# Editing a nanobody against a DUF1127 domain-containing protein

The target is a DUF1127 domain-containing protein from Rhodobacterales.

Target sequence: MANMNTLAPHVSGSTFGQVIIDTIADLRDRRAQRAVYRRVYNELSAMGPRELADIGISRNNIAEIAKQSAYGL

Starting nanobody, numbered sequentially along the chain: EVQLVESGGGVVQPGGSLRLSCVASRIPSGLLFAAWYRQTPGNQRDWLATIVILGAAFYADSVKGRFTVSRDNAKNTVYLQMNSLRPEDTALYYCRDGKKPYWGQGTLVTVSS

In silico complex, binder last:
């Protein structure tokens, strides 16, 4: 995922437009990942203990589940 | 109203494999959580696995390593891949939206010689 684009382009200047496109795509991906994290976290946090137990989830694991859902491994 | 319909059940031999499907008939915003259960006569439904949208799947100890949950968002479908089936896996299998306690008719899996 991360590459030299956040520090410097590793491609010559002949691809300036592609560097801008790649940077915009990376920012959109990170925003989408954060949105998934927040959605999963908020939805699970709003569930009561019985609803969580019904789907095999402990309240103590909500943050980790949201992290795995958004960012993977 | 959102409905999940199970299918793919059947008769298989011990050690065999079967893939169940859970198709959403109407989910405008997508299914956030889906869960699989099974039930034998005279018993409560047992939770088997849960999958979160785009992400993690969690399993009951009784099926870890043998069952895998996956989803195809383009088809609004959740799958349960069952491998190394045993006679004790014989049951009526259900899928459910993780947030809504609605049950379908289920799909019967029979593991027998």
């Amino acid at each position: 995922m991360a590459n030299m684009n956040t520090l410097a382009p590793h491609v010559s200047g002949s691809t300036f437009g592609q560097v801008i496109i790649d940077t915009i795509a990376d920012l959109r991906d990170r925003r989408a990942q954060r949105a998934v994290y927040r959605r999963v976290y908020n939805e699970l946090s709003a569930m009561g203990p019985r609803e969580l137990a019904d789907i095999g989830i402990s309240r103590n694991n909500i943050a980790e589940i949201a992290k795995q859902s958004a960012y993977g491994l | 109203e959102v409905q999940l319909v199970e299918s793919g059940g059947g008769v298989v031999q011990p050690g065999g494999s079967l893939r169940l499907s859970c198709v959403a008939s109407r989910i405008p915003s997508g299914l956030l959580f889906a869960a699989w259960y099974r039930q034998t006569p005279g018993n409560q439904r047992d939770w088997l696995a849960t999958i979160v949208i785009l992400g993690a799947a969690f399993y009951a100890d009784s099926v870890k390593g043998r069952f895998t949950v996956s989803r195809d968002n383009a088809k609004n479908t959740v799958y349960l891949q069952m491998n190394s089936l045993r006679p004790e896996d014989t049951a009526l299998y259900y899928c459910r939206d993780g947030k809504k306690p609605y049950w379908g008719q289920g799909t019967l899996v029979t593991v027998s010689s």

All structures and outcomes here are computed from predicted complexes, and none is measured.

## 1. Ala35Pro

Ala35Pro makes no appreciable difference to the prediction. Ala35, in the binder's CDR1, only grazes the target's Ile55. Proline rests against it more fully, and the binder's Phe33 reaches it too. This extra nonpolar contact brings no clear benefit, so the starting design remains the template, the best design so far and the basis for the next edit.

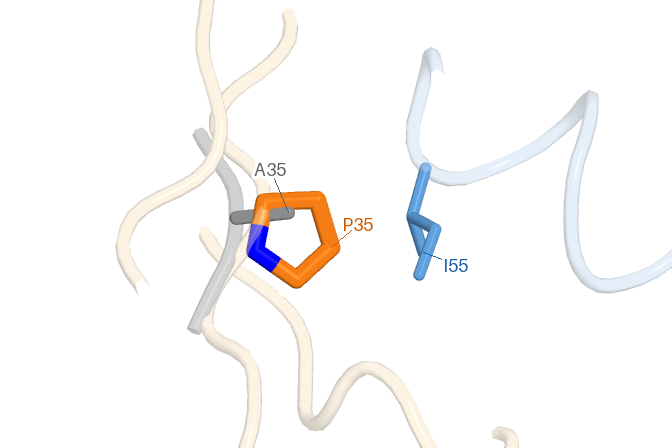
Ala35Pro beside the target's Ile55, with the old side chain in gray, the new one in orange and target residues in blue. Here and below, any dashes link polar atoms that lie close in one sampled model; a bond that most other predictions lack is treated as absent in the text.

## 2. Thr50Met

Thr50Met is strongly disfavored by the calculation. In the template, Thr50 of CDR2 hydrogen-bonds to the backbone of the target's Ile55. With methionine, the binder can no longer be placed reliably on the target. Methionine is longer and has no hydroxyl, so the lost bond, crowding or both may be responsible. Thr50 stays.

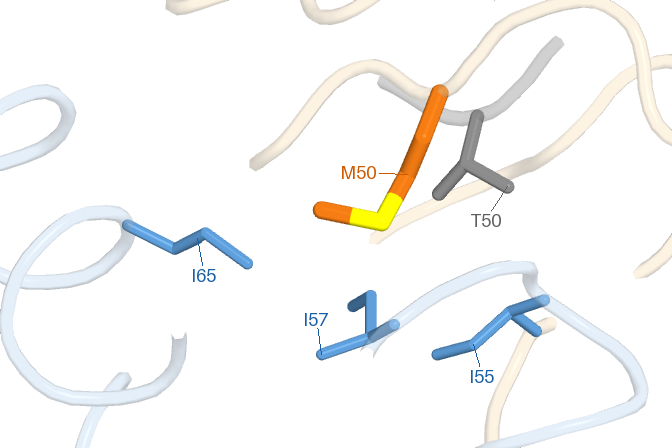
Thr50Met with the target's Ile55, Ile57 and Ile65.

## 3. Phe33Leu

Phe33Leu leaves predicted binding about where it was. The CDR1 phenylalanine lies against the target's Val40, Glu43 and Leu44, whereas leucine keeps Leu44 and meets Met47. This largely nonpolar helical surface seems to accept either hydrophobic side chain. The template keeps Phe33.

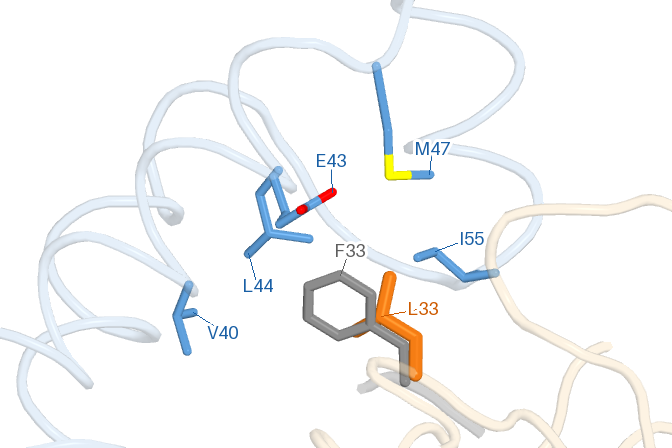
Phe33Leu with the target's Val40, Glu43, Leu44, Met47 and Ile55.

## 4. Phe58Gln

Phe58Gln is a predicted gain. Both side chains at this CDR2 position lean on the target's Ile65, so the contact does not need an aromatic ring. Elsewhere, the binder's framework Tyr37 stops packing against the target's Asp54. These contacts do not explain the improvement, but the variant becomes the template.

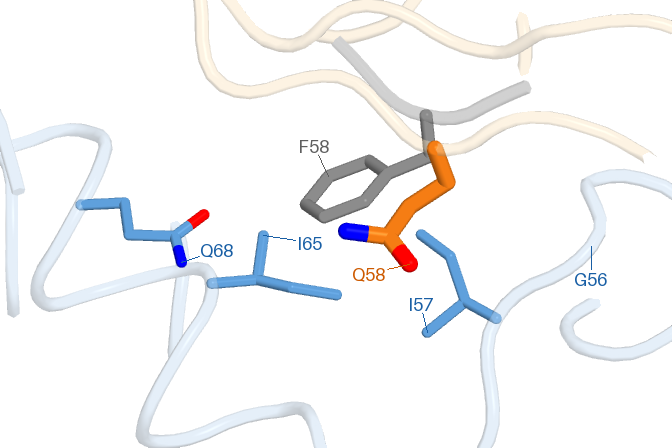
Phe58Gln with the target's Gly56, Ile57, Ile65 and Gln68.

## 5. Leu32Glu

With Leu32Glu, the nanobody is expected to be a weaker binder. Leu32, in CDR1, sits against the target's Arg39 and Glu43, oppositely charged residues one helical turn apart. Glutamate forms a salt bridge with Arg39 but also comes close to the negative Glu43. Repulsion and the loss of leucine's packing may together outweigh the new attraction. The edit is not kept.

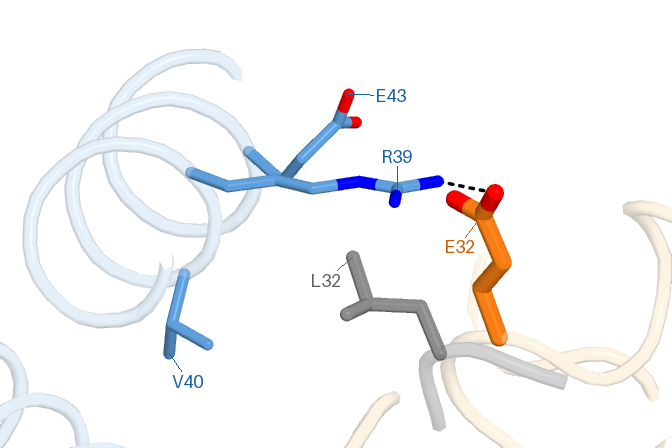
Leu32Glu with the target's Arg39, Val40 and Glu43.

## 6. Leu32Lys

Leu32Lys is predicted to destabilize the complex severely. Leucine's contacts with the target's Arg39 and Glu43 give way to a model with no dependable binding arrangement. Lysine could in principle pair with Glu43, but it would also bring positive charge near Arg39, a plausible source of trouble. The template retains Leu32.

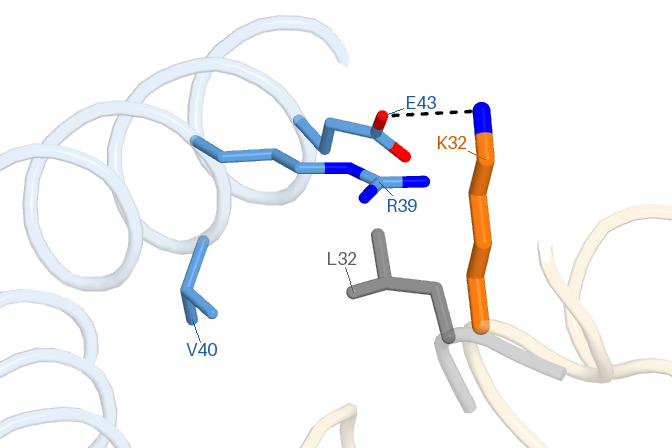
Leu32Lys with the target's Arg39, Val40 and Glu43.

## 7. Leu32Phe/Phe33Asn/Gly98Leu

Leu32Phe/Phe33Asn/Gly98Leu is a large predicted loss. In the template, Leu32 meets the target's Arg39 and Glu43, Phe33 covers Glu43 and Leu44, and Gly98 in CDR3 brushes Met47 and Ile55. The variant adds bulk at positions 32 and 98 and makes position 33 polar, and its placement becomes uncertain. Crowding or lost hydrophobic contact could be the cause, but no single edit can be blamed. All are dropped.

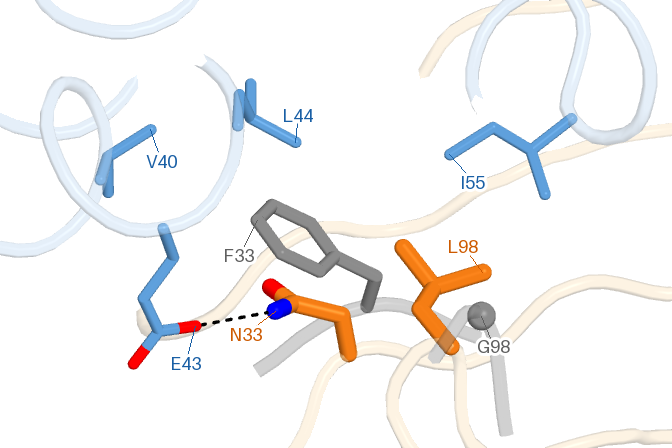
Phe33Asn and Gly98Leu with the target's Val40, Glu43, Leu44 and Ile55.

## 8. Leu32Ile/Leu54Tyr/Arg96Val

The calculation heavily disfavors Leu32Ile/Leu54Tyr/Arg96Val. Beforehand, Leu32 contacts the target's Arg39 and Glu43, Leu54 in CDR2 contacts Val36, and Arg96 in CDR3 lies at the fringe of Asp54 and Ile55. Afterwards there is no trustworthy docking to inspect. Removing a positive charge near the target's Asp54 might matter, as might either change in shape. The template is unchanged.

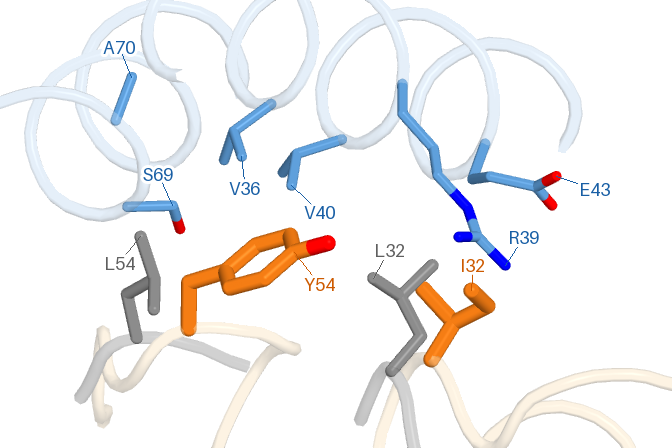
Leu32Ile and Leu54Tyr with the target's Val36, Arg39, Val40, Glu43, Ser69 and Ala70.

## 9. Leu54Phe

Leu54Phe is essentially neutral in the calculation. Phenylalanine preserves leucine's contact with the target's Val36 and extends to Ser69. There appears to be room for a ring here, but little reward for the added surface. The template keeps leucine.

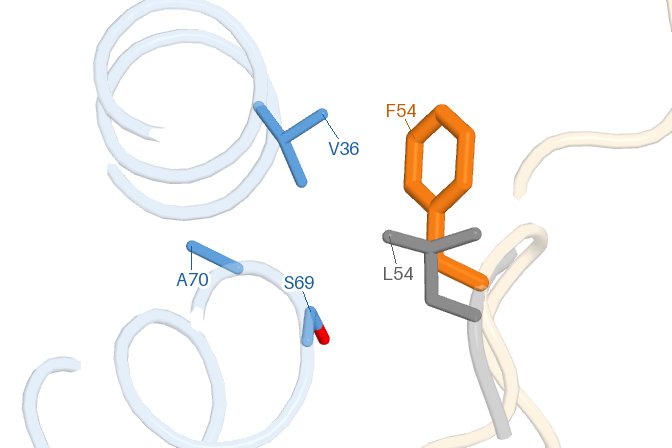
Leu54Phe with the target's Val36, Ser69 and Ala70.

## 10. Leu54Gly

Leu54Gly is predicted to stabilize the complex. Glycine gives up the contact with the target's Val36 and only skims Ser69, while the neighboring binder residue Ile53 gains a backbone hydrogen bond to Ser69. Small and flexible, glycine may let CDR2 settle into a position that neither leucine nor phenylalanine encourages. This variant is the new template.

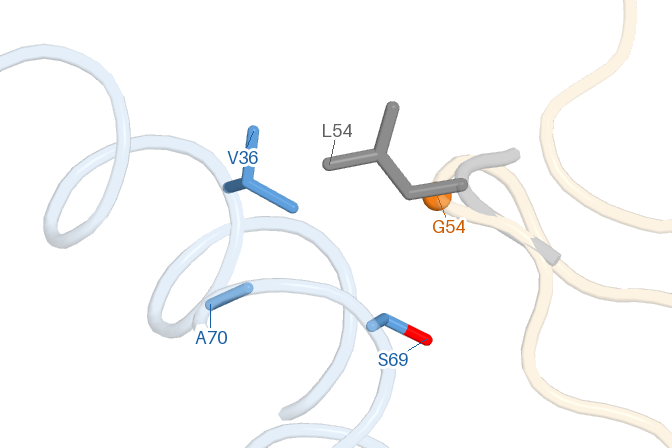
Leu54Gly with the target's Val36, Ser69 and Ala70.

## 11. Leu32Glu

On the template containing Gly54, Leu32Glu gives neither a predicted gain nor a loss. As in variant 5, leucine's packing is replaced by a salt bridge to the target's Arg39 and an unfavorable approach to Glu43. In addition, the binder's Val52 reaches the target's Ile65, and its Lys99 comes near the like-charged Arg39. The edit was costly before, so its effect seems to depend on the rest of the binder. It is not adopted here.

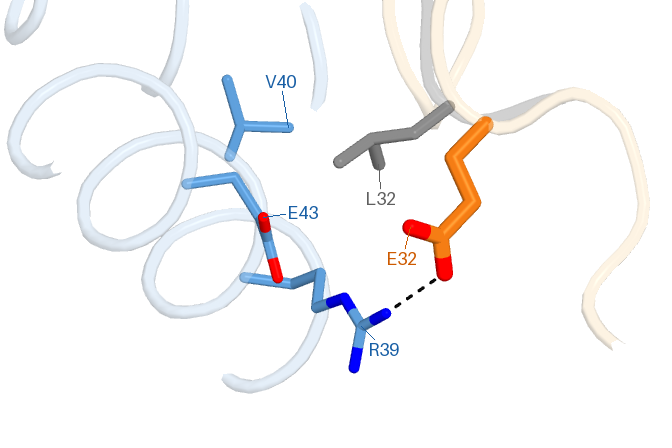
Leu32Glu with the target's Arg39, Val40 and Glu43.

## 12. Ala34Met/Val52Leu/Gly98Val

Ala34Met/Val52Leu/Gly98Val is disfavored by the calculation. Position 34 in CDR1 has no consistent target contact with either residue. In CDR2, Val52 lies against the target's Val40, whereas leucine meets Ile65. Valine at position 98 packs against Ile55, which glycine only brushed along with Met47. All three edits enlarge side chains and might disturb the fit, but their effects cannot be separated. None is carried forward.

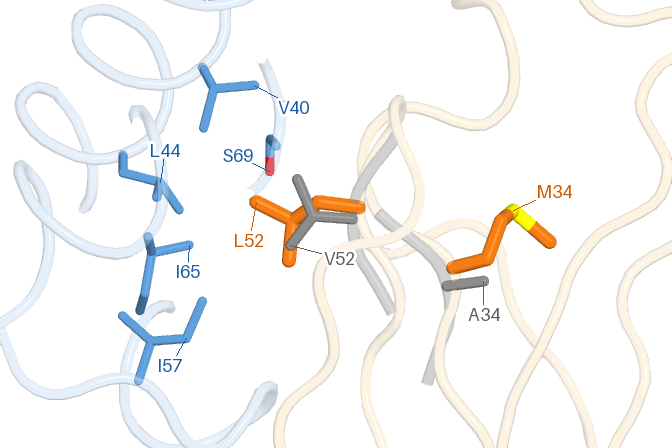
Val52Leu and Ala34Met with the target's Val40, Leu44, Ile57, Ile65 and Ser69.

## 13. Phe33Leu

Phe33Leu on the current template is expected to bind about as well as the template itself. Phenylalanine here covers the target's Glu43, Leu44 and Met47, while leucine turns to Ile55. The binder's Val52 also shifts from the target's Val40 to Ile65. As in variant 3, nonpolar contacts seem to rearrange at little cost. Phe33 stays.

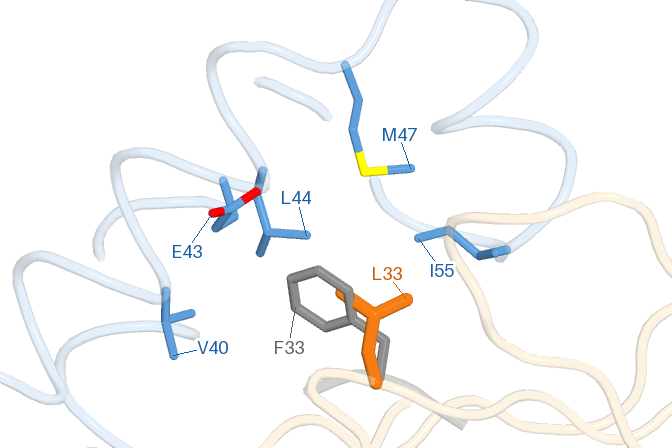
Phe33Leu with the target's Val40, Glu43, Leu44, Met47 and Ile55.

## 14. Phe33Ser/Val52Ile/Arg96Asp

Phe33Ser/Val52Ile/Arg96Asp is expected to be a much weaker binder. The template has Phe33 on the target's Glu43, Leu44 and Met47, Val52 on Val40, and Arg96 just reaching Asp54 and Ile55. The variant has no convincing bound position. Serine removes a large hydrophobic group, and aspartate may put negative charge near the target's Asp54. Either could be costly, and isoleucine cannot be excluded as a cause. The template stands.

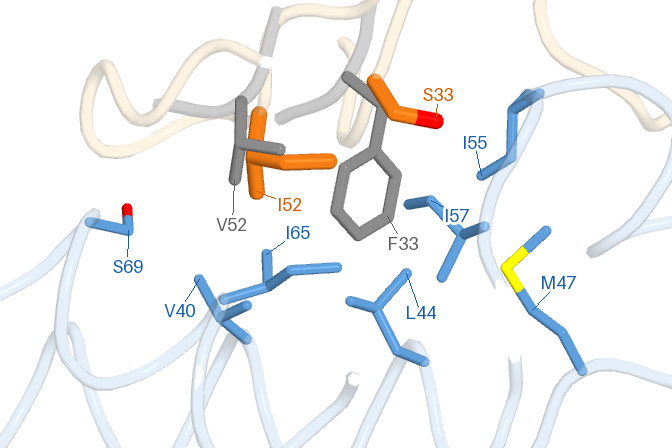
Val52Ile and Phe33Ser with the target's Val40, Leu44, Met47, Ile55, Ile57, Ile65 and Ser69.

## 15. Gly30Asn/Leu32Glu/Gly98Val

Gly30Asn/Leu32Glu/Gly98Val is favored by the calculation and becomes the template. Position 30 in CDR1 makes no lasting target contact before or after. Glu32 replaces leucine's packing with a salt bridge to the target's Arg39, this time without a close approach to Glu43. Val98 nestles against Met47 and Ile55, which glycine hardly reached.

Elsewhere in the binder, Ile53 gains contact with the target's Arg39, Ala56 gains a backbone hydrogen bond to Ser69, and Lys99 comes near the like-charged Arg39. The credit belongs to the combination, since Leu32Glu alone is neutral in variant 11 and Gly98Val is part of a predicted loss in variant 12.

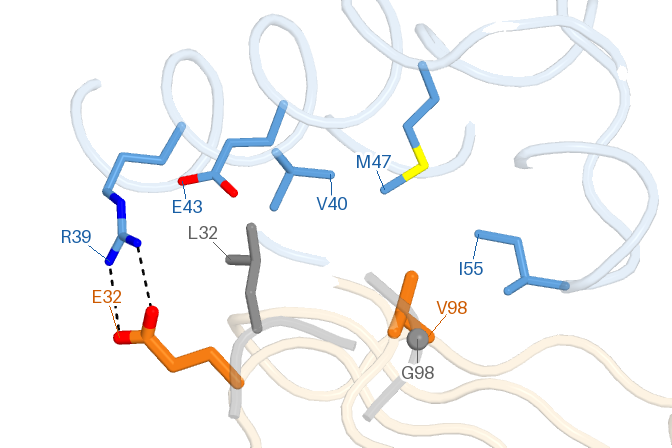
Leu32Glu and Gly98Val with the target's Arg39, Val40, Glu43, Met47 and Ile55.

## 16. Glu32Ala

Glu32Ala is predicted to destabilize the complex. Alanine cannot form the salt bridge and scarcely reaches the target's Arg39. The binder's Ala56 also loses its backbone hydrogen bond to Ser69, and easing the repulsion between Lys99 and Arg39 does not appear to compensate. Glutamate thus seems to contribute in this setting, although the comparison is with alanine and not the original leucine. Glu32 stays.

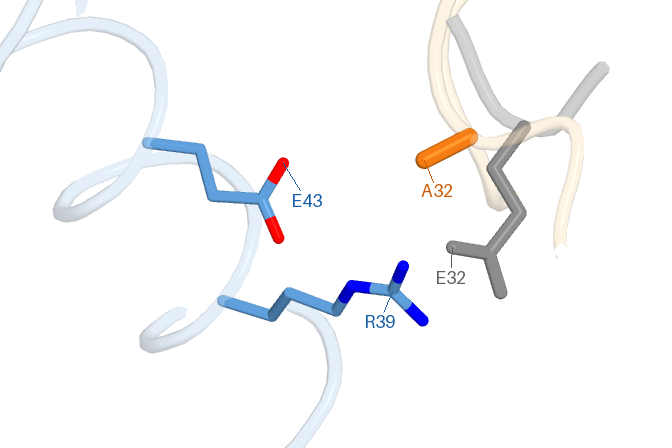
Glu32Ala with the target's Arg39 and Glu43.

## The final design

The best design overall is variant 15, which carries Gly30Asn/Leu32Glu/Leu54Gly/Phe58Gln/Gly98Val. It is expected to be a much stronger binder than the starting nanobody, and its interface is predicted with moderate confidence.

Final sequence: EVQLVESGGGVVQPGGSLRLSCVASRIPSNLEFAAWYRQTPGNQRDWLATIVIGGAAQYADSVKGRFTVSRDNAKNTVYLQMNSLRPEDTALYYCRDVKKPYWGQGTLVTVSS

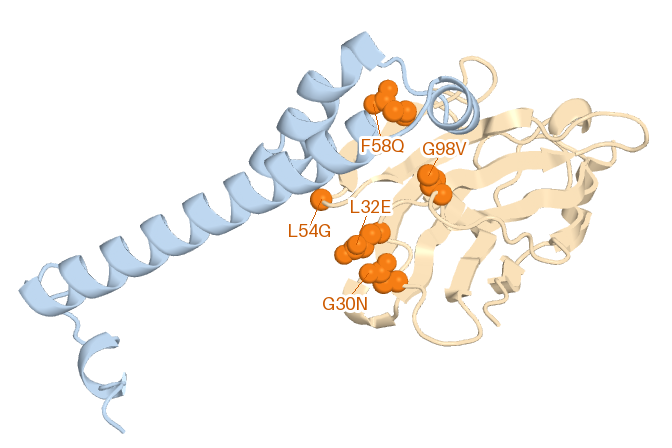
The whole final complex, with the target in pale blue, the binder in pale orange and side chains that differ from the start as orange spheres.

## What this target wants from a binder

The predictions favor hydrogen-bonding side chains facing the backbone of the target's Asp54 and Ile55. The binder's Tyr37 bonds to the former, and Trp47 and Thr50 to the latter. Of these, only Thr50 is tested, and methionine there is a large predicted loss.

The target's nonpolar patch suits hydrophobic partners: phenylalanine or leucine at binder position 33 near Leu44, Val52 against Val40 and, in the final combination, Val98 against Met47 and Ile55. More bulk is not automatically better. The calculation prefers glutamine to phenylalanine at position 58 beside the target's Ile65, and glycine at position 54, where the neighboring Ile53 and Ala56 end up making backbone hydrogen bonds to the target's Ser69.

At the charged edge, the favored arrangement pairs the binder's Glu32 with the target's Arg39 and Lys99 with Glu43. Glutamate is part of a predicted gain only in the combination where it stays clear of Glu43.

The predictions argue against lysine at position 32, and against alanine in place of the final glutamate. Polar residues at position 33 and replacements for Arg96 also call for caution, though they appear only within strongly disfavored combinations and are never tested alone.